# An antibody Fv against an HPt domain, one mutation at a time

Our target was an HPt domain-containing protein from Desulfovibrionaceae.

Here is its sequence: MLRDISRRYFADEFELNEPDVEELIQEALTTLAKGIEKLEQCFDQGHEAAELKEIAHALKGNLLNMGLPDQAQKALDVEDELEQDRELARSHFLALKRELENF

And here is the starting Fv, with VH and VL each numbered sequentially: VH: QVQLVQSGAEVKKPGASVKVSCRASGYTINHYYYSWVRQAPGQGLEWMGWINVMFGETDYSQKLQGRVTMTTDTSTNTVYMELRTLQSDDTAVYYCARTVFLYSGLSPSPVFQVWGQGTTVTVSS VL: DVVMTQSPLSLPVTLGQPASISCRSSQSLVDSNGNNTLNWFQQGPGQSPRRLIYKASIRYSGVPDRFSGSGSGTDFTLKISRVEAEDVGVYYCMQSLTTRATFGGGTKVEIK

Every structure and outcome I will describe was predicted by computer, and none was measured.

## 1. VL position 37

Let's begin in CDR-L1, with T to S at VL position 37. The variant's predicted association with the target was on par with that of its parent, the best design so far. Neither side chain made steady contact, which may be why the methyl group was dispensable, although VH S104 lost a hydrogen bond to target E27. The parent stayed.

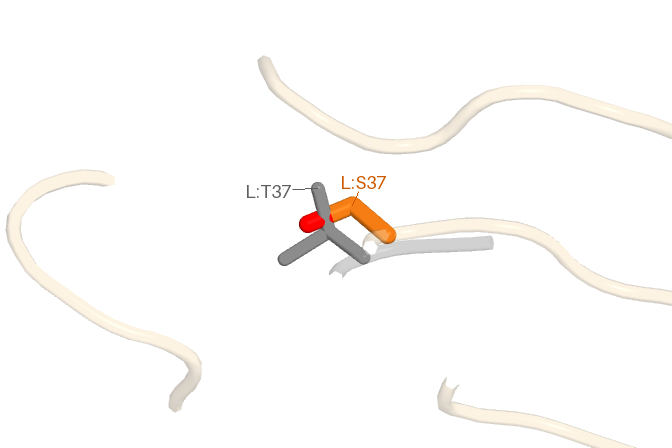
T to S at VL position 37, old side chain gray and new orange, with no target residue (otherwise blue) close enough to draw. Dashes in these pictures mark polar contacts in a single prediction; the text follows the consensus of the predictions, so the two can differ.

## 2. VH position 105

Next came G to T at VH position 105, in CDR-H3. Judged against the parent, the modelled hold was neither firmer nor looser. Glycine's backbone hydrogen bond to target T31 gave way to threonine packing against that residue, and VH S104 lost its bond to target E27. Perhaps the changes offset each other. The mutation was not kept.

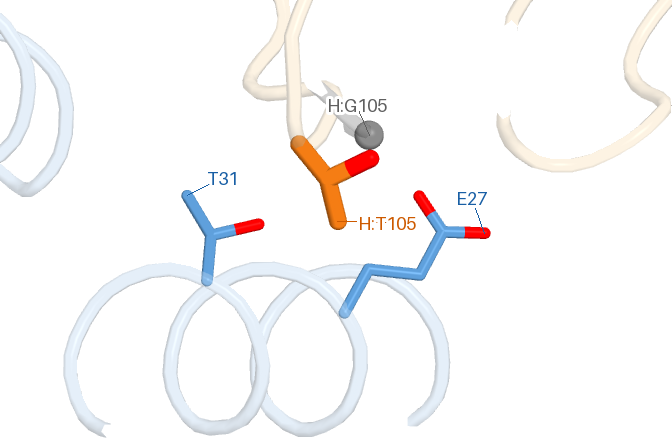
G to T at VH position 105, with target E27 and T31.

## 3. VH position 102

With L to I at VH position 102 installed, the Fv was predicted to be a superior binder. Both isomers lay against target F14 and L24, while elsewhere VL I58 gained contact with target D20. Branching nearer the backbone may have fitted CDR-H3 better to this hydrophobic patch, though the contacts alone don't establish that. This became the parent.

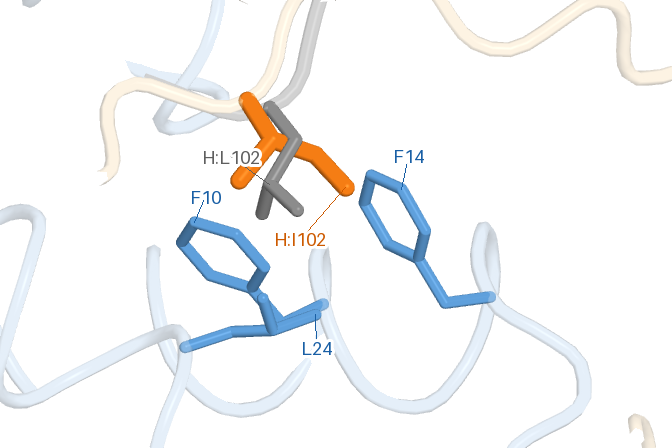
L to I at VH position 102, with target F10, F14 and L24.

## 4. VL position 54

In the variant with Y to E at VL position 54, predicted recognition was far poorer. This framework tyrosine had rested against target L16 and L24; with glutamate, the binder could not be placed reliably at all. A charge probably made a poor substitute for a ring beside two leucines. The parent stood.

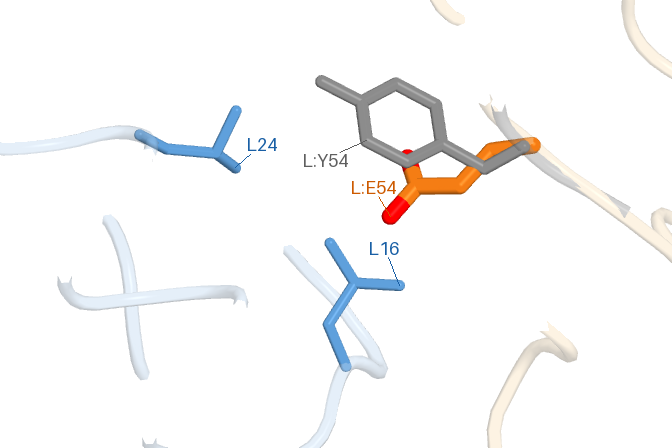
Y to E at VL position 54, laid onto the parent's pose, with target L16 and L24.

## 5. VH position 103

For the binder carrying Y to L at VH position 103, computed association was about level with the parent's. This CDR-H3 tyrosine had touched target T31, G61, N62 and N65. Leucine kept both asparagines and reached target A28 and M66, while VH G105 lost its backbone bond to target T31. Another sizeable side chain could apparently serve here, but tyrosine stayed.

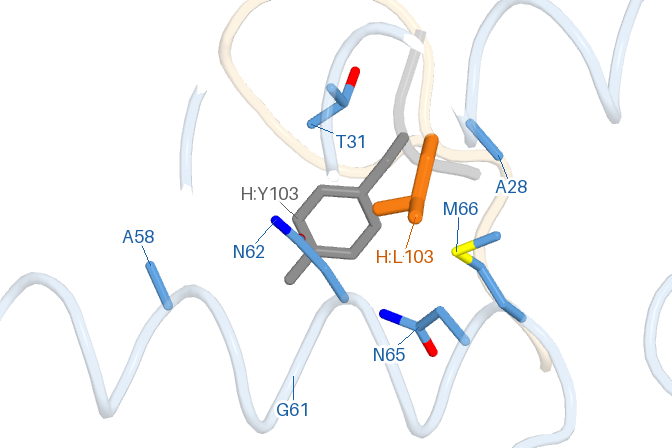
Y to L at VH position 103, with target residues including A28, T31, N62, N65 and M66.

## 6. VH position 110

Now consider P to I at VH position 110, also in CDR-H3. The predicted hold was firmer than the parent's. Neither residue touched the target steadily, but the loop's contacts changed. VH L106 met target E54 and I55, VH Y103 left target T31 and N65, and VH G105 lost its bond to target T31. Outside the loop, VH H31 reached target L64.

I would infer an indirect effect: removing proline's backbone constraint may have let the loop settle differently. The mutation was carried forward.

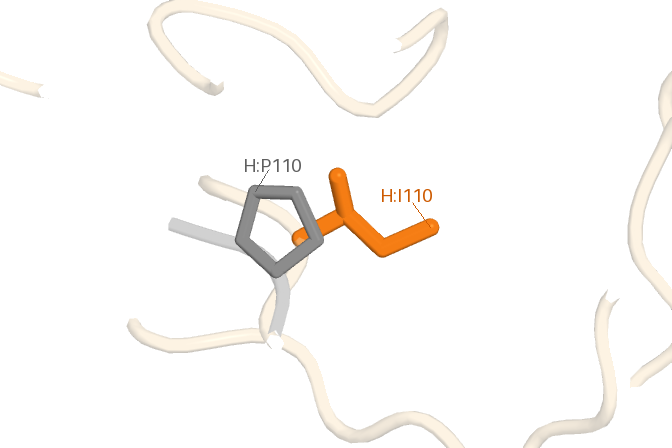
P to I at VH position 110, with no target residue near enough to draw.

## 7. VH position 32

With Y to R at VH position 32, in CDR-H1, the Fv was expected to be a superior binder. The parent's tyrosine had simply leaned on target Y9. Arginine kept that contact, added a hydrogen bond to it, and lay along target E13 in a salt bridge.

VH R98 and V100 also gained packing against target E13, and VH I102 reached target F10, though VH M54 left target Q73. A long, positive side chain seemed well suited to this acidic spot. This became the parent.

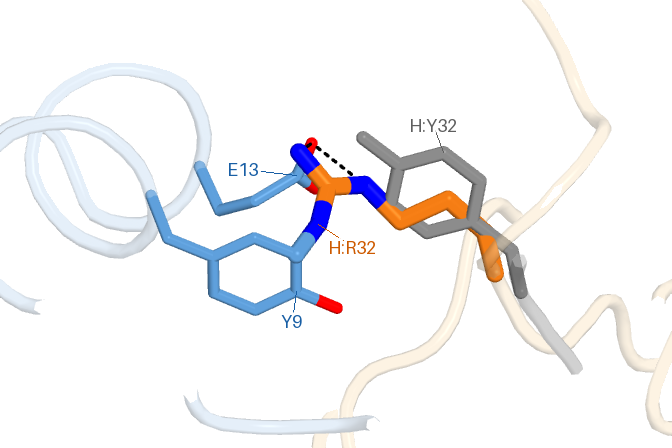
Y to R at VH position 32, with target Y9 and E13.

## 8. VH position 57

In the variant with E to Q at VH position 57, in CDR-H2, modelled recognition was far poorer. Glutamate's salt bridge to target K60 became a hydrogen bond, and VH I102 and L106 lost target F10 and A58, respectively. Since the two side chains are nearly the same size, charge was the likely difference. Glutamate stayed.

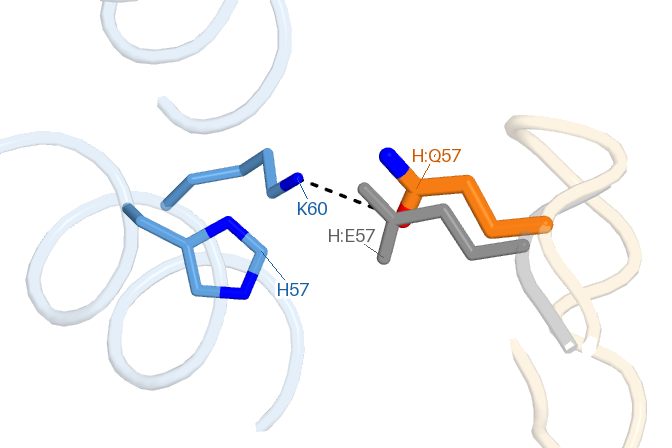
E to Q at VH position 57, with target H57 and K60.

## 9. VH position 103

For the binder carrying Y to G at VH position 103, predicted association was strongly disfavored relative to the parent. Tyrosine had covered target A58, G61 and N62, with a backbone hydrogen bond to target T31. Glycine only grazed the surface, the binder shifted, and VH R98 lost its salt bridge to target E13.

Remember that leucine was tolerated in an earlier parent. Together, the results suggested a need for bulk, or for a backbone less flexible than glycine's. The parent remained.

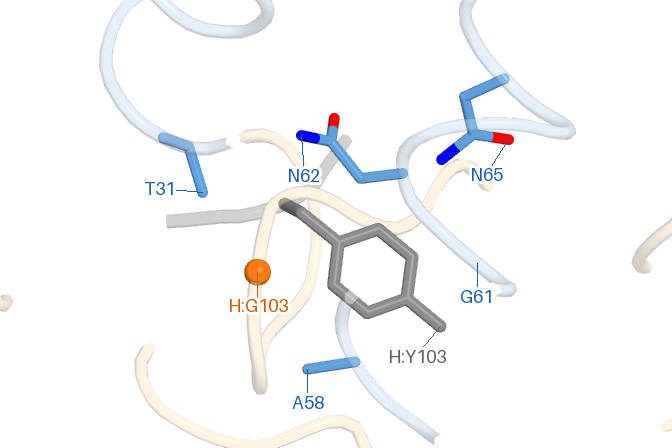
Y to G at VH position 103, with target T31, A58, G61, N62 and N65.

## 10. VH position 31

Then came H to N at VH position 31, in CDR-H1. Against the parent, the computed hold was neither firmer nor looser. Asparagine kept histidine's contact with target P69 but lost target L64 and the backbone bond to target Y9. VH R32 also lost its bond to that tyrosine, so these contacts appeared dispensable here. Histidine was retained.

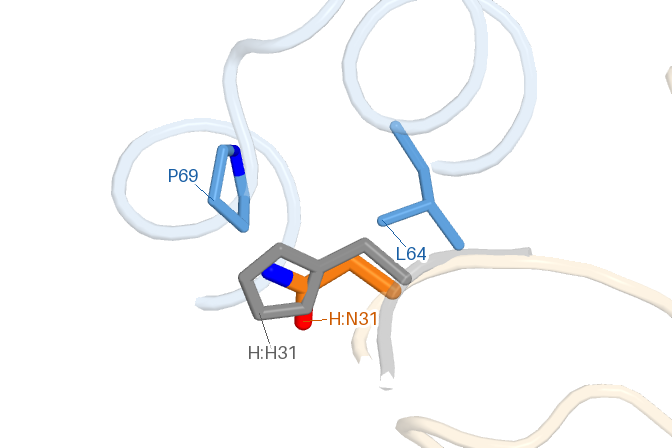
H to N at VH position 31, with target L64 and P69.

## 11. VL position 54

With Y to P at VL position 54, the Fv was predicted to be a far inferior binder. Tyrosine had lain against target F14 and L16, whereas proline made no lasting contact. VH I102 also lost target F14, and VH L106 lost target E54 and A58. Proline may have distorted the framework, but the missing ring was the feature shared with the glutamate variant. Tyrosine stayed.

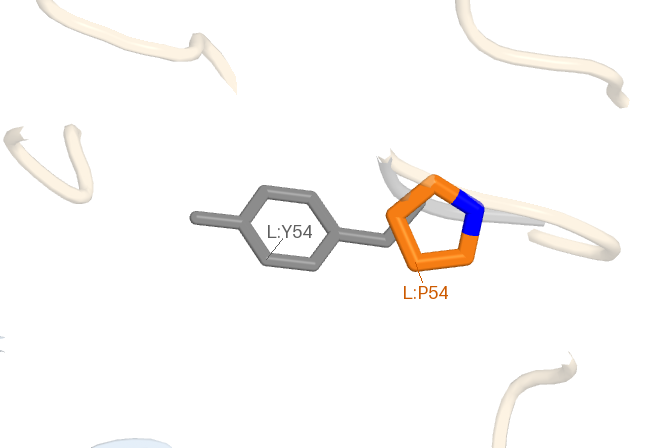
Y to P at VL position 54, the parent laid onto the new pose, with no target residue close enough to draw.

## 12. VH position 111

In the variant with V to P at VH position 111, computed recognition was much poorer. Valine had touched target F14, and proline found no steady partner. VH R98 and V100 stopped packing against target E13, and VH E57 came near the like charge of target E79. Proline plausibly both removed a hydrophobic contact and reshaped CDR-H3. The mutation was dropped.

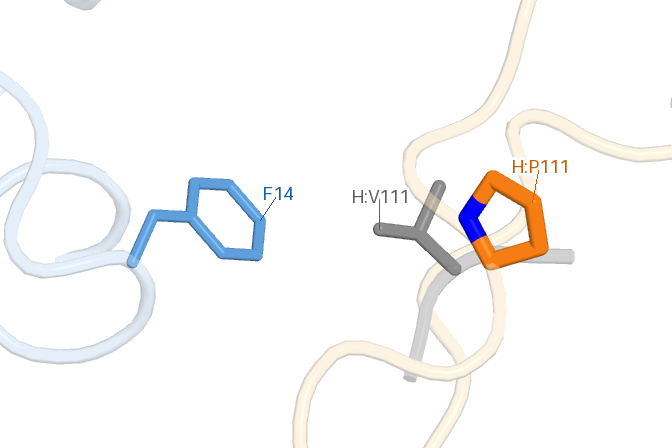
V to P at VH position 111, with target F14.

## 13. VL position 58

For the binder carrying I to M at VL position 58, in CDR-L2, modelled association was disfavored relative to the parent. Isoleucine had sat against target D20; methionine only brushed target D20 and E23. CDR-H3 also lost contacts with target F10, F14 and A58. The more flexible side chain may have seated less well. The parent stood.

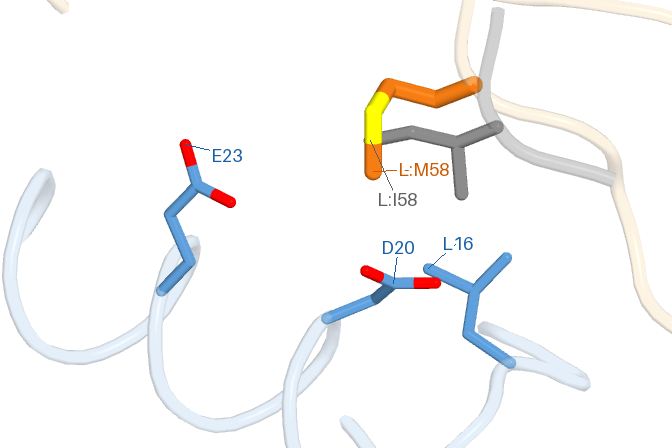
I to M at VL position 58, with target L16, D20 and E23.

## 14. VH position 32

Now take R to M at VH position 32. The predicted hold was far looser than the parent's. Methionine still lay along target Y9 and E13, but without arginine's hydrogen bond or salt bridge. VH R98, V100 and I102 also lost the packing that had arrived with arginine. Length alone was apparently insufficient, and arginine stayed.

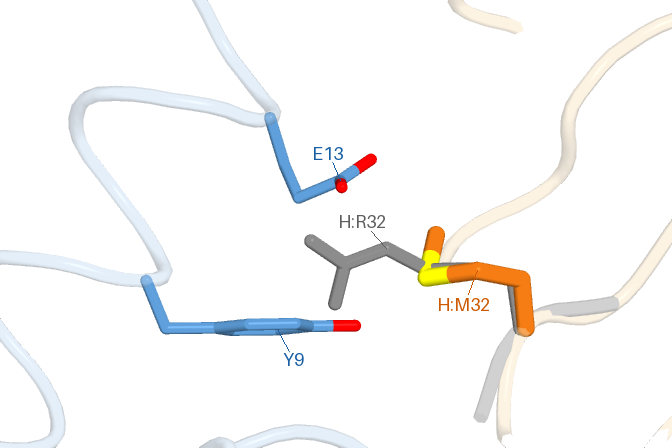
R to M at VH position 32, with target Y9 and E13.

## 15. VH position 32

With R to H at VH position 32 installed, the Fv was expected to be an inferior binder. Histidine kept both packing and hydrogen bonding with target Y9, perhaps explaining a smaller setback than methionine's. But this shorter, mostly neutral residue lost target E13. Tyrosine, methionine and histidine thus all pointed to the salt bridge as arginine's likely advantage. The parent remained.

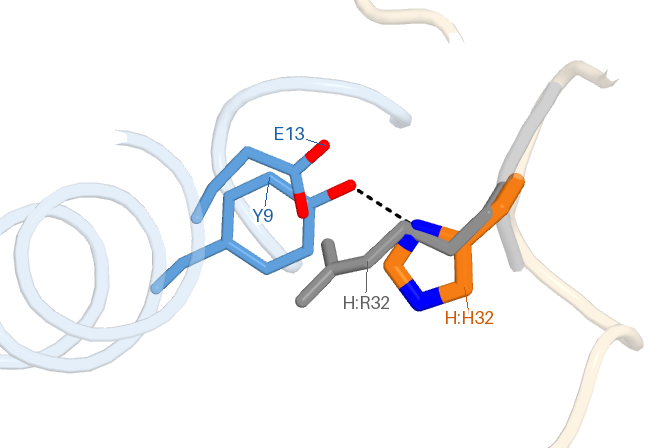
R to H at VH position 32, with target Y9 and E13.

## What this target wants from a binder

The best design was variant 7, combining L to I at VH position 102, P to I at VH position 110 and Y to R at VH position 32. It was predicted to bind far better than the starting Fv, with a confidently modelled interface.

Here is its sequence: VH: QVQLVQSGAEVKKPGASVKVSCRASGYTINHRYYSWVRQAPGQGLEWMGWINVMFGETDYSQKLQGRVTMTTDTSTNTVYMELRTLQSDDTAVYYCARTVFIYSGLSPSIVFQVWGQGTTVTVSS VL: DVVMTQSPLSLPVTLGQPASISCRSSQSLVDSNGNNTLNWFQQGPGQSPRRLIYKASIRYSGVPDRFSGSGSGTDFTLKISRVEAEDVGVYYCMQSLTTRATFGGGTKVEIK

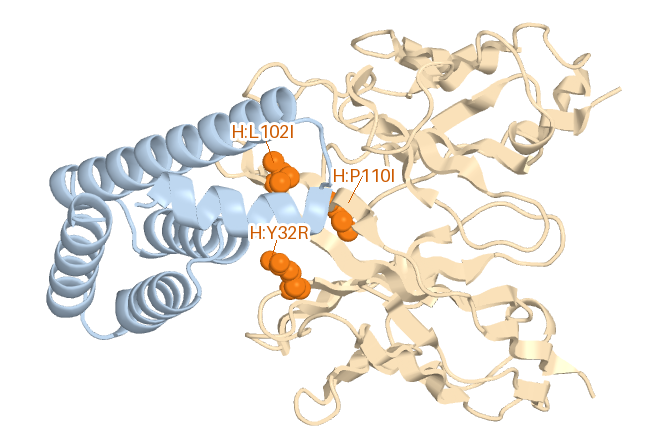
The final complex, target pale blue and binder pale orange, with side chains that differ from the start as orange spheres.

So what did the predictions favor? First, complementary charges: arginine at VH 32 facing target E13, and glutamate at VH 57 facing target K60. Second, hydrophobic cover for target F10, F14, L16 and L24, shared among VH I102, VH V111 and aromatic VL Y54. They also favored a substantial side chain at VH 103, isoleucine over methionine at VL 58, and isoleucine over proline at VH 110, despite no steady contact there.

Other modelled contacts went untested, including VH F55 against the surface around target L64, and salt bridges from VH R98, VL R51 and VL K55 to target E13, E15 and E27, respectively.

The predictions argued against neutralizing VH 32 or 57, placing glycine at VH 103 or proline at VH 111, and trading the ring of VL Y54 for glutamate or proline.